# A minibinder on the RNA-binding domain of a DbpA/CsdA helicase

The binder covers a patch of strands and adjoining loops on the RNA-binding domain of a bacterial DbpA/CsdA DEAD box helicase. The strands present a tryptophan and a phenylalanine, and lysines, arginines and a histidine lie around them.

Target sequence: MARLWMSVGEAHGVAPGDVVGCILGETGLPSGTVGVVDIRERHTFVDVAAESANAIITKLNRTTIRGQRLKVKFA

Starting binder sequence: SRIIRLARRFLRGLERSLGFDEEDVVTIVEDFGSYYRRRYGVEDPEELARRVAEEMVRAFPRWPRVMSEAGVKRAIRGLVRAFIDEIRRSR

Predicted starting complex, target first:
Amino acid sequence: MARLWMSVGEAHGVAPGDVVGCILGETGLPSGTVGVVDIRERHTFVDVAAESANAIITKLNRTTIRGQRLKVKFA
Amino acid sequence: SRIIRLARRFLRGLERSLGFDEEDVVTIVEDFGSYYRRRYGVEDPEELARRVAEEMVRAFPRWPRVMSEAGVKRAIRGLVRAFIDEIRRSR
Repeated sequence: MARLWMSVGEAHGVAPGDVVGCILGETGLPSGTVGVVDIRERHTFVDVAAESANAIITKLNRTTIRGQRLKVKFA
Repeated sequence: SRIIRLARRFLRGLERSLGFDEEDVVTIVEDFGSYYRRRYGVEDPEELARRVAEEMVRAFPRWPRVMSEAGVKRAIRGLVRAFIDEIRRSR
């Protein structure tokens, strides 16, 4: 797994289901792609299958979650 | 602000290599500081700075590759101290 950092958290109304749903919905990848989701107040860590990480970063950097523009990077 | 300028100065390599800008870094450092203060009751500023620096090296394993582990820790300790000093001066 590779760990990603996301620029959103609880303060933006984001829950673990939103993170998982955004990743799978934007990429079409299987549910096993996403592992641990650690949501903090204003940012989030998420584990993803390492071979999928670049695709996830590319797709999600063009996306919003809960109306918030996302920044997604390797941690 | 002064904290943002320090973040830009100390962590410039992170933006070029990893895409973290100064606002990202400030958000992360403030969250880690608040987290370790609340969850572990770390109230001493020097201890908090040290603890946050250690935890951030673990949380962001790519940062030491750009700046060295010592460089990351030094920068993070400086930011935590600056944040605490700014709070104290706001009176």

The 91-residue binder meets this surface mainly through helix 2, the loop before it, and the turn between helices 3 and 4. All structures and outcomes described here are computed, and none is measured. Each mutant is made from, and compared with, the working design, meaning the best one so far. Mutations always refer to the binder.

## The face of helix 2

D24Q is predicted to destabilize the complex. In helix 2, binder Asp24 lies against target Trp5 and Lys71 and forms a salt bridge with the lysine. Glutamine keeps only the Trp5 contact. Binder Asp21 also loses its bridge to Lys71, and binder Asp31 its hydrogen bond to target His43. New contacts from binder Thr27 and Asp31 to target Arg42 apparently cannot make up for the lost charge pairing.

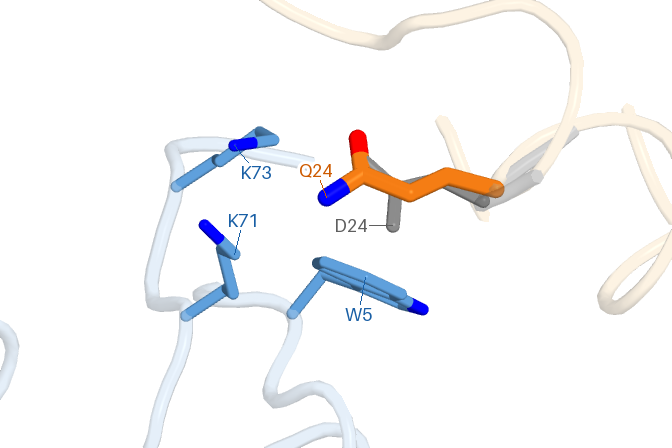
D24Q beside target Trp5, Lys71 and Lys73, with the old side chain in gray, the new one in orange and target residues in blue. Throughout, dashed lines are the polar contacts of just the one model drawn; the text follows the consensus of the predictions, so the two can differ.

The double mutant I28A/F32Y scores far below the working design. In helix 2, Ile28 rests against target Trp5 and His43, and Phe32 against target His43 and Phe45. The mutant cannot be placed reliably on the target. Alanine may leave a cavity, or the tyrosine hydroxyl may fit poorly, but the two effects cannot be separated.

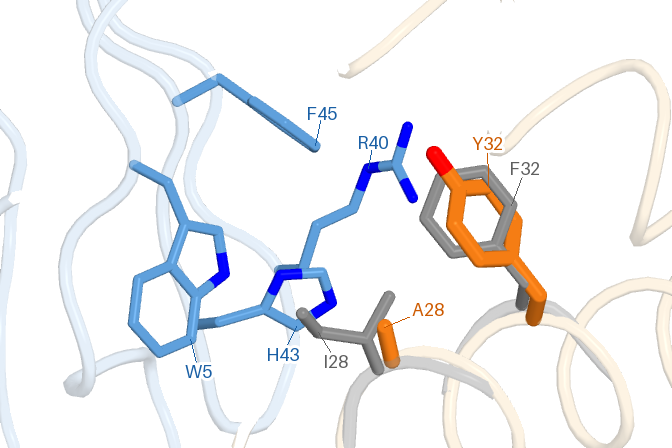
I28A and F32Y overlaid on the earlier pose, with target Trp5, Arg40, His43 and Phe45.

With D31L, the modelled interface deteriorates sharply. Binder Asp31 touches target His43 and hydrogen-bonds both to it and to the backbone of target Glu41. Leucine's side chain can make neither bond. The binder adopts a different pose, in which Leu31 only grazes target Val20, Val34 and Gly35, suggesting that the aspartate's polar contacts help set the orientation.

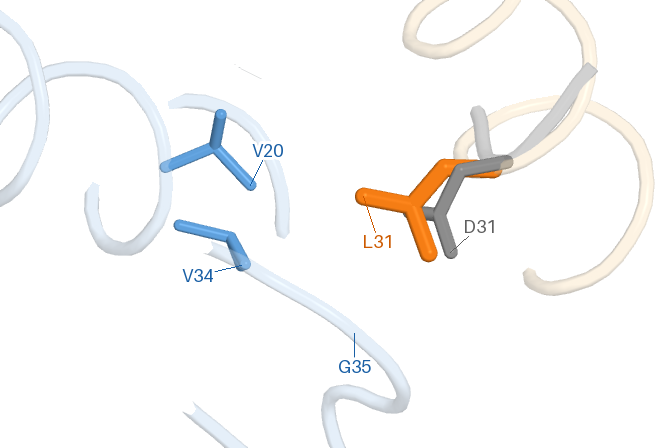
D31L near target Val20, Val34 and Gly35, with the old binder overlaid on the new pose.

## The loop beside Lys73 and the edge near Arg40

F20V is expected to hurt binding badly. Binder Phe20, in the loop before helix 2, lies against target Trp5 and Lys73, where its ring can cover both the indole and the lysine's hydrocarbon stem. With valine, no dependable placement emerges, perhaps because this short, branched side chain cannot span the two.

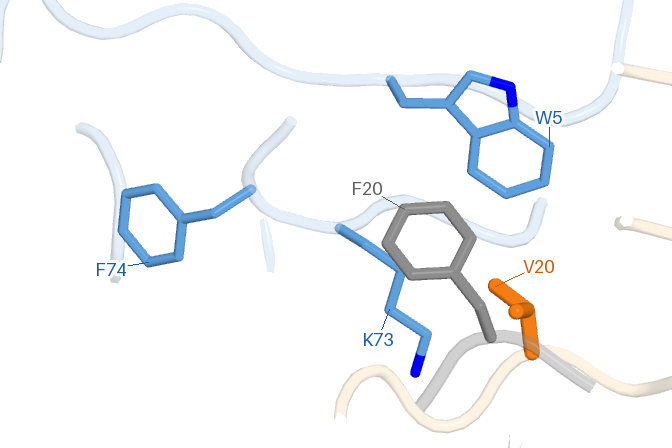
F20V with target Trp5, Lys73 and Phe74.

F20M scores below the working design. Methionine still reaches target Trp5 and Lys73, so the contacts alone do not explain the drop. A flexible chain plausibly fits this site less well than a flat, rigid ring.

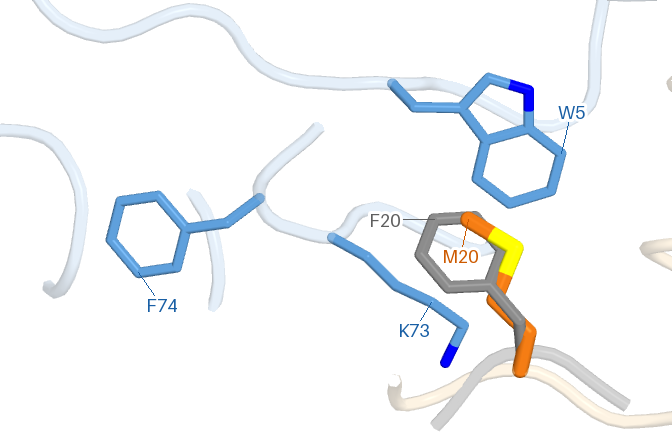
F20M with target Trp5, Lys73 and Phe74.

Together, D31E and P61E are predicted to destabilize the complex severely. The first lengthens the acid that bonds to target Glu41 and His43. The second replaces a loop proline that touches target Ala75. The resulting pose is uncertain, and either misplaced hydrogen bonds or a loosened loop could be responsible.

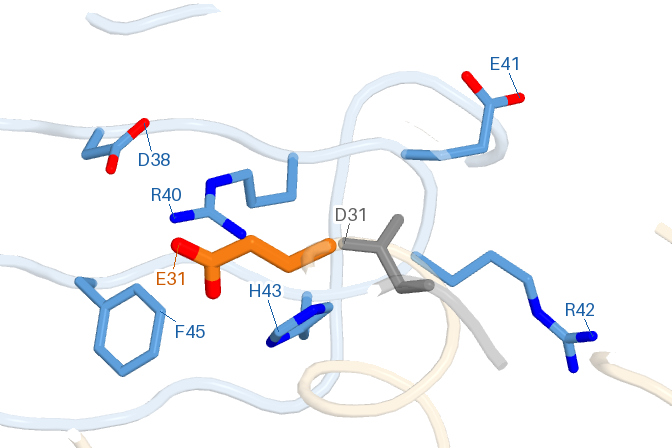
D31E overlaid on the earlier pose, with target residues including Arg40, Glu41, Arg42 and His43.

F32R leaves the modelled interface about as good as before. Arginine gives up the phenylalanine's contacts with target His43 and Phe45 and brings a positive charge close to target Arg40. Meanwhile, binder Glu23 and Glu55 gain salt bridges to target Lys71 and Arg40, respectively, which may offset those costs. The working design keeps Phe32.

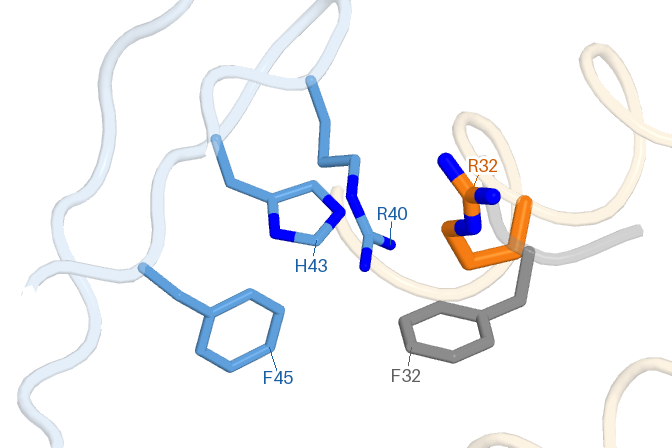
F32R with target Arg40, His43 and Phe45.

F20E scores far below the working design, and its position on the target is unresolved. Although glutamate could in principle pair with target Lys73, it removes the ring that covers that lysine and Trp5. Nonpolar coverage seems to matter more here than complementary charge.

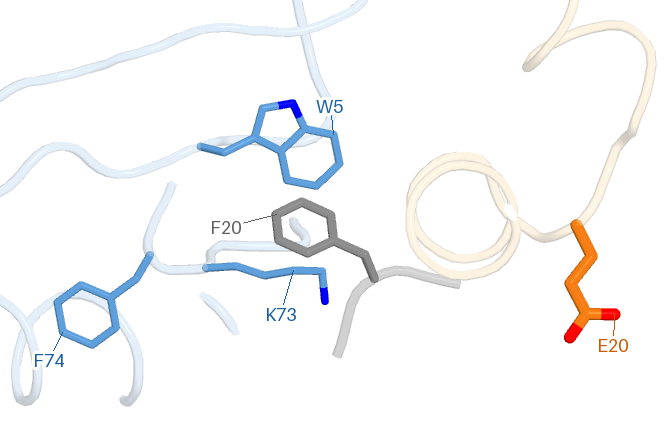
F20E overlaid on the earlier pose, with target Trp5, Lys73 and Phe74.

## Helix 2 and the outer helices

The modelled interface improves with I28V, and this mutant becomes the working design. Valine, one carbon smaller, keeps the isoleucine's contact with target Trp5 but drops the one with His43, while binder Thr27 gains a contact with target Arg42. The smaller nonpolar side chain may let helix 2 settle more comfortably.

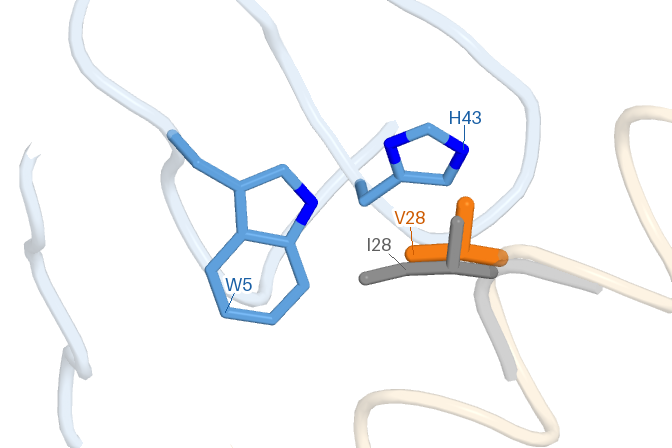
I28V with target Trp5 and His43.

The pair I3M/R88M is predicted to stabilize the complex, and both mutations are carried forward. Position 3 in helix 1 and position 88 in helix 5 make no consistent target contact before or after. Elsewhere, binder Asp31 loses a salt bridge that it makes to target Arg40 in the preceding design. The contacts do not account for the gain, and neither mutation can be credited alone.

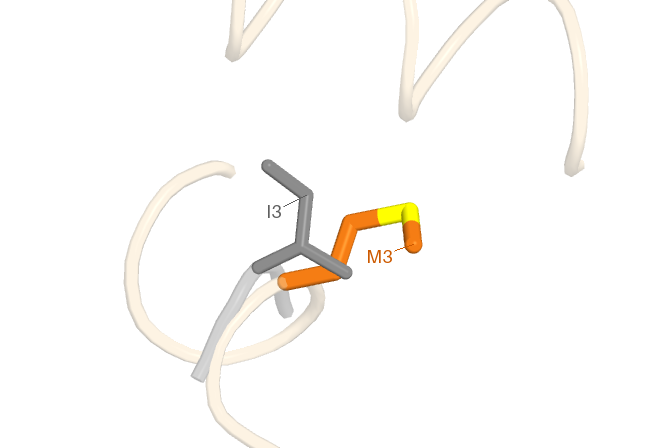
I3M, with no target residue near enough to be drawn.

Y35R is expected to hurt binding greatly. Binder Tyr35, in helix 2, only brushes target Arg40, yet the arginine mutant has no trustworthy pose. Repulsion is possible, although an arginine at position 32 is tolerated near the same target residue. The tyrosine may instead support the binder's own structure.

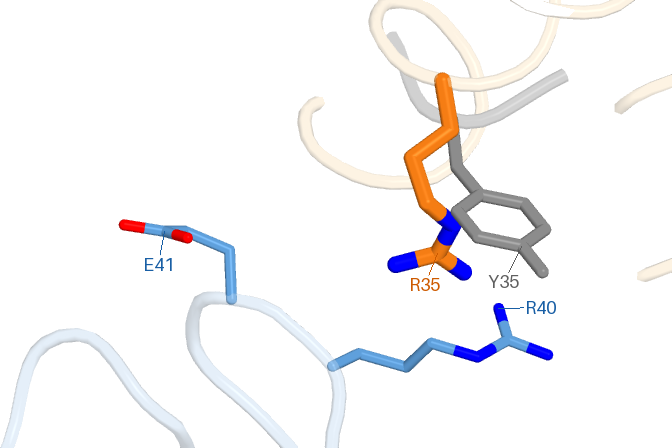
Y35R overlaid on the earlier pose, with target Arg40 and Glu41.

T27M scores above the working design and is kept. Threonine at this helix 2 position touches only target Arg42, whereas methionine reaches both Arg42 and His43. The longer nonpolar chain probably covers more of this target loop, and methionine also generally suits a helix better than threonine.

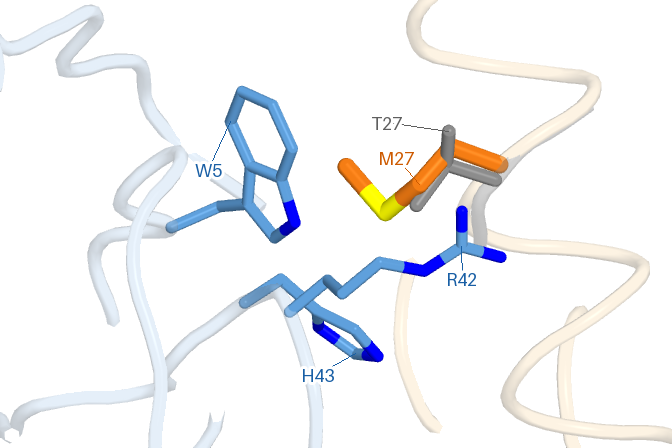
T27M with target Trp5, Arg42 and His43.

## The aromatic contacts and their neighbors

Combining F20I with D31E makes the modelled interface deteriorate drastically, leaving the binder without a reliable placement. Isoleucine removes the ring from target Trp5 and Lys73. Glutamate lengthens binder Asp31, which by now touches target Arg42 and His43 and forms both a salt bridge to Arg42 and a hydrogen bond to its backbone. Either mutation could cause the decline.

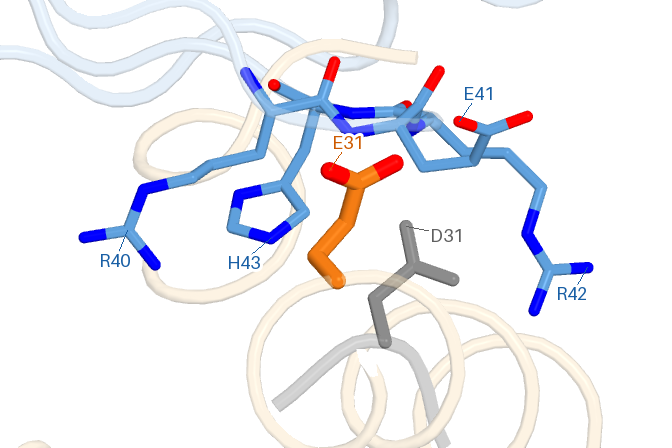
D31E overlaid on the earlier pose, with target Arg40, Glu41, Arg42 and His43.

F20H/F32H scores far below the working design. Binder His20 leaves target Trp5 and Lys73 to touch Ala75 and hydrogen-bond to the Phe74 backbone. Binder His32 keeps the contacts with target His43 and Phe45 and adds hydrogen bonds to Arg40 and His43. Binder Glu55, Ala59 and Arg62 gain polar contacts with target Arg40, Arg3 and Phe74, respectively. These additions may be worth less than the lost nonpolar packing, though neither histidine is tested alone.

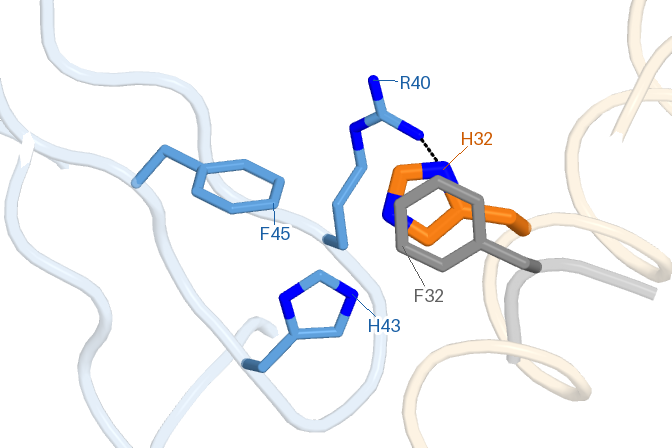
F32H with target Arg40, His43 and Phe45.

F60Y is predicted to destabilize the complex strongly. Binder Phe60, in the loop after helix 3, nestles among target Trp5, Phe45 and Ala75. Tyrosine adds only a hydroxyl, yet the pose becomes uncertain. This nonpolar site probably lacks either room or a hydrogen-bonding partner for that group.

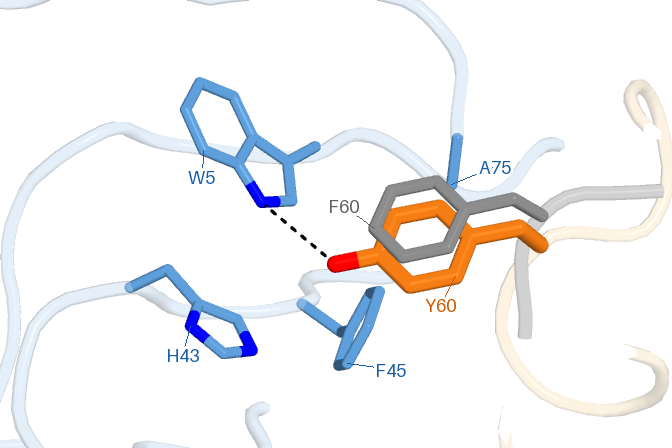
F60Y overlaid on the earlier pose, with target Trp5, His43, Phe45 and Ala75.

F20L is expected to hurt binding substantially. No convincing arrangement replaces the one in which phenylalanine meets target Trp5 and Lys73. Leucine is nonpolar and fairly large, so the site seems to depend on the ring's breadth and flatness as well as its hydrophobicity.

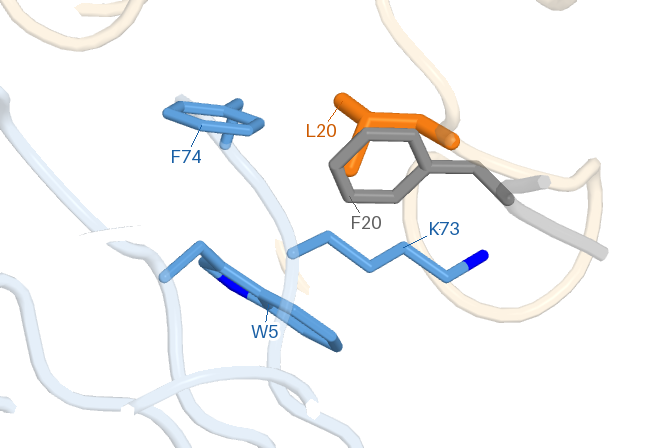
F20L with target Trp5, Lys73 and Phe74.

## The interface as a whole

The best design carries I3M, T27M, I28V and R88M. It scores far above the starting binder, and its interface is predicted with confidence. In this model, binder Val28 touches target His43 as well as Trp5, and binder Glu30 forms a salt bridge with target Arg42.

Final binder sequence: SRMIRLARRFLRGLERSLGFDEEDVVMVVEDFGSYYRRRYGVEDPEELARRVAEEMVRAFPRWPRVMSEAGVKRAIRGLVRAFIDEIMRSR

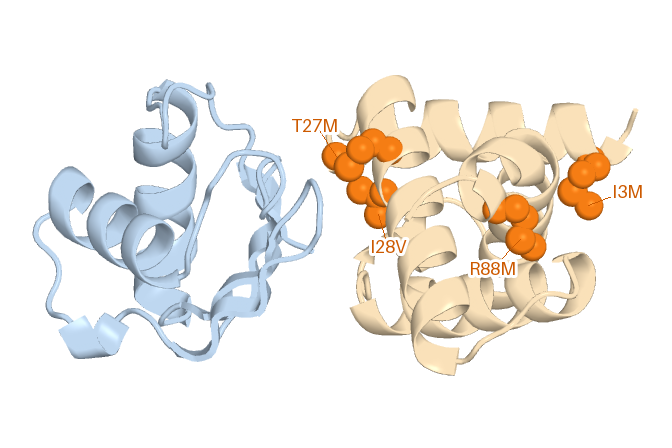
The final complex, with the target in pale blue, the binder in pale orange and the side chains that differ from the start as orange spheres.

The predictions favor a nonpolar center around target Trp5 and Phe45, covered by phenylalanines at binder positions 20 and 60. Between these rings and the target's Arg42–His43 loop, they favor a compact valine at 28 and a long, nonpolar methionine at 27. Phe32 contributes packing but appears more replaceable.

At the rim, the predictions favor acids facing the target's basic residues: binder Asp21 and Asp24 at Lys71, and Glu30 and Asp31 at Arg42. Binder Gly19 adds a backbone hydrogen bond to target Lys73, while Ala59, Pro61 and Arg62 complete the contact along target Phe45, Phe74 and Ala75.

The changes to avoid, according to the models, are replacing Phe20, adding a hydroxyl at 60, removing the charge at 24 or 31, and placing arginine at 35. Glutamate at 31 is also suspect, although it appears only in double mutants.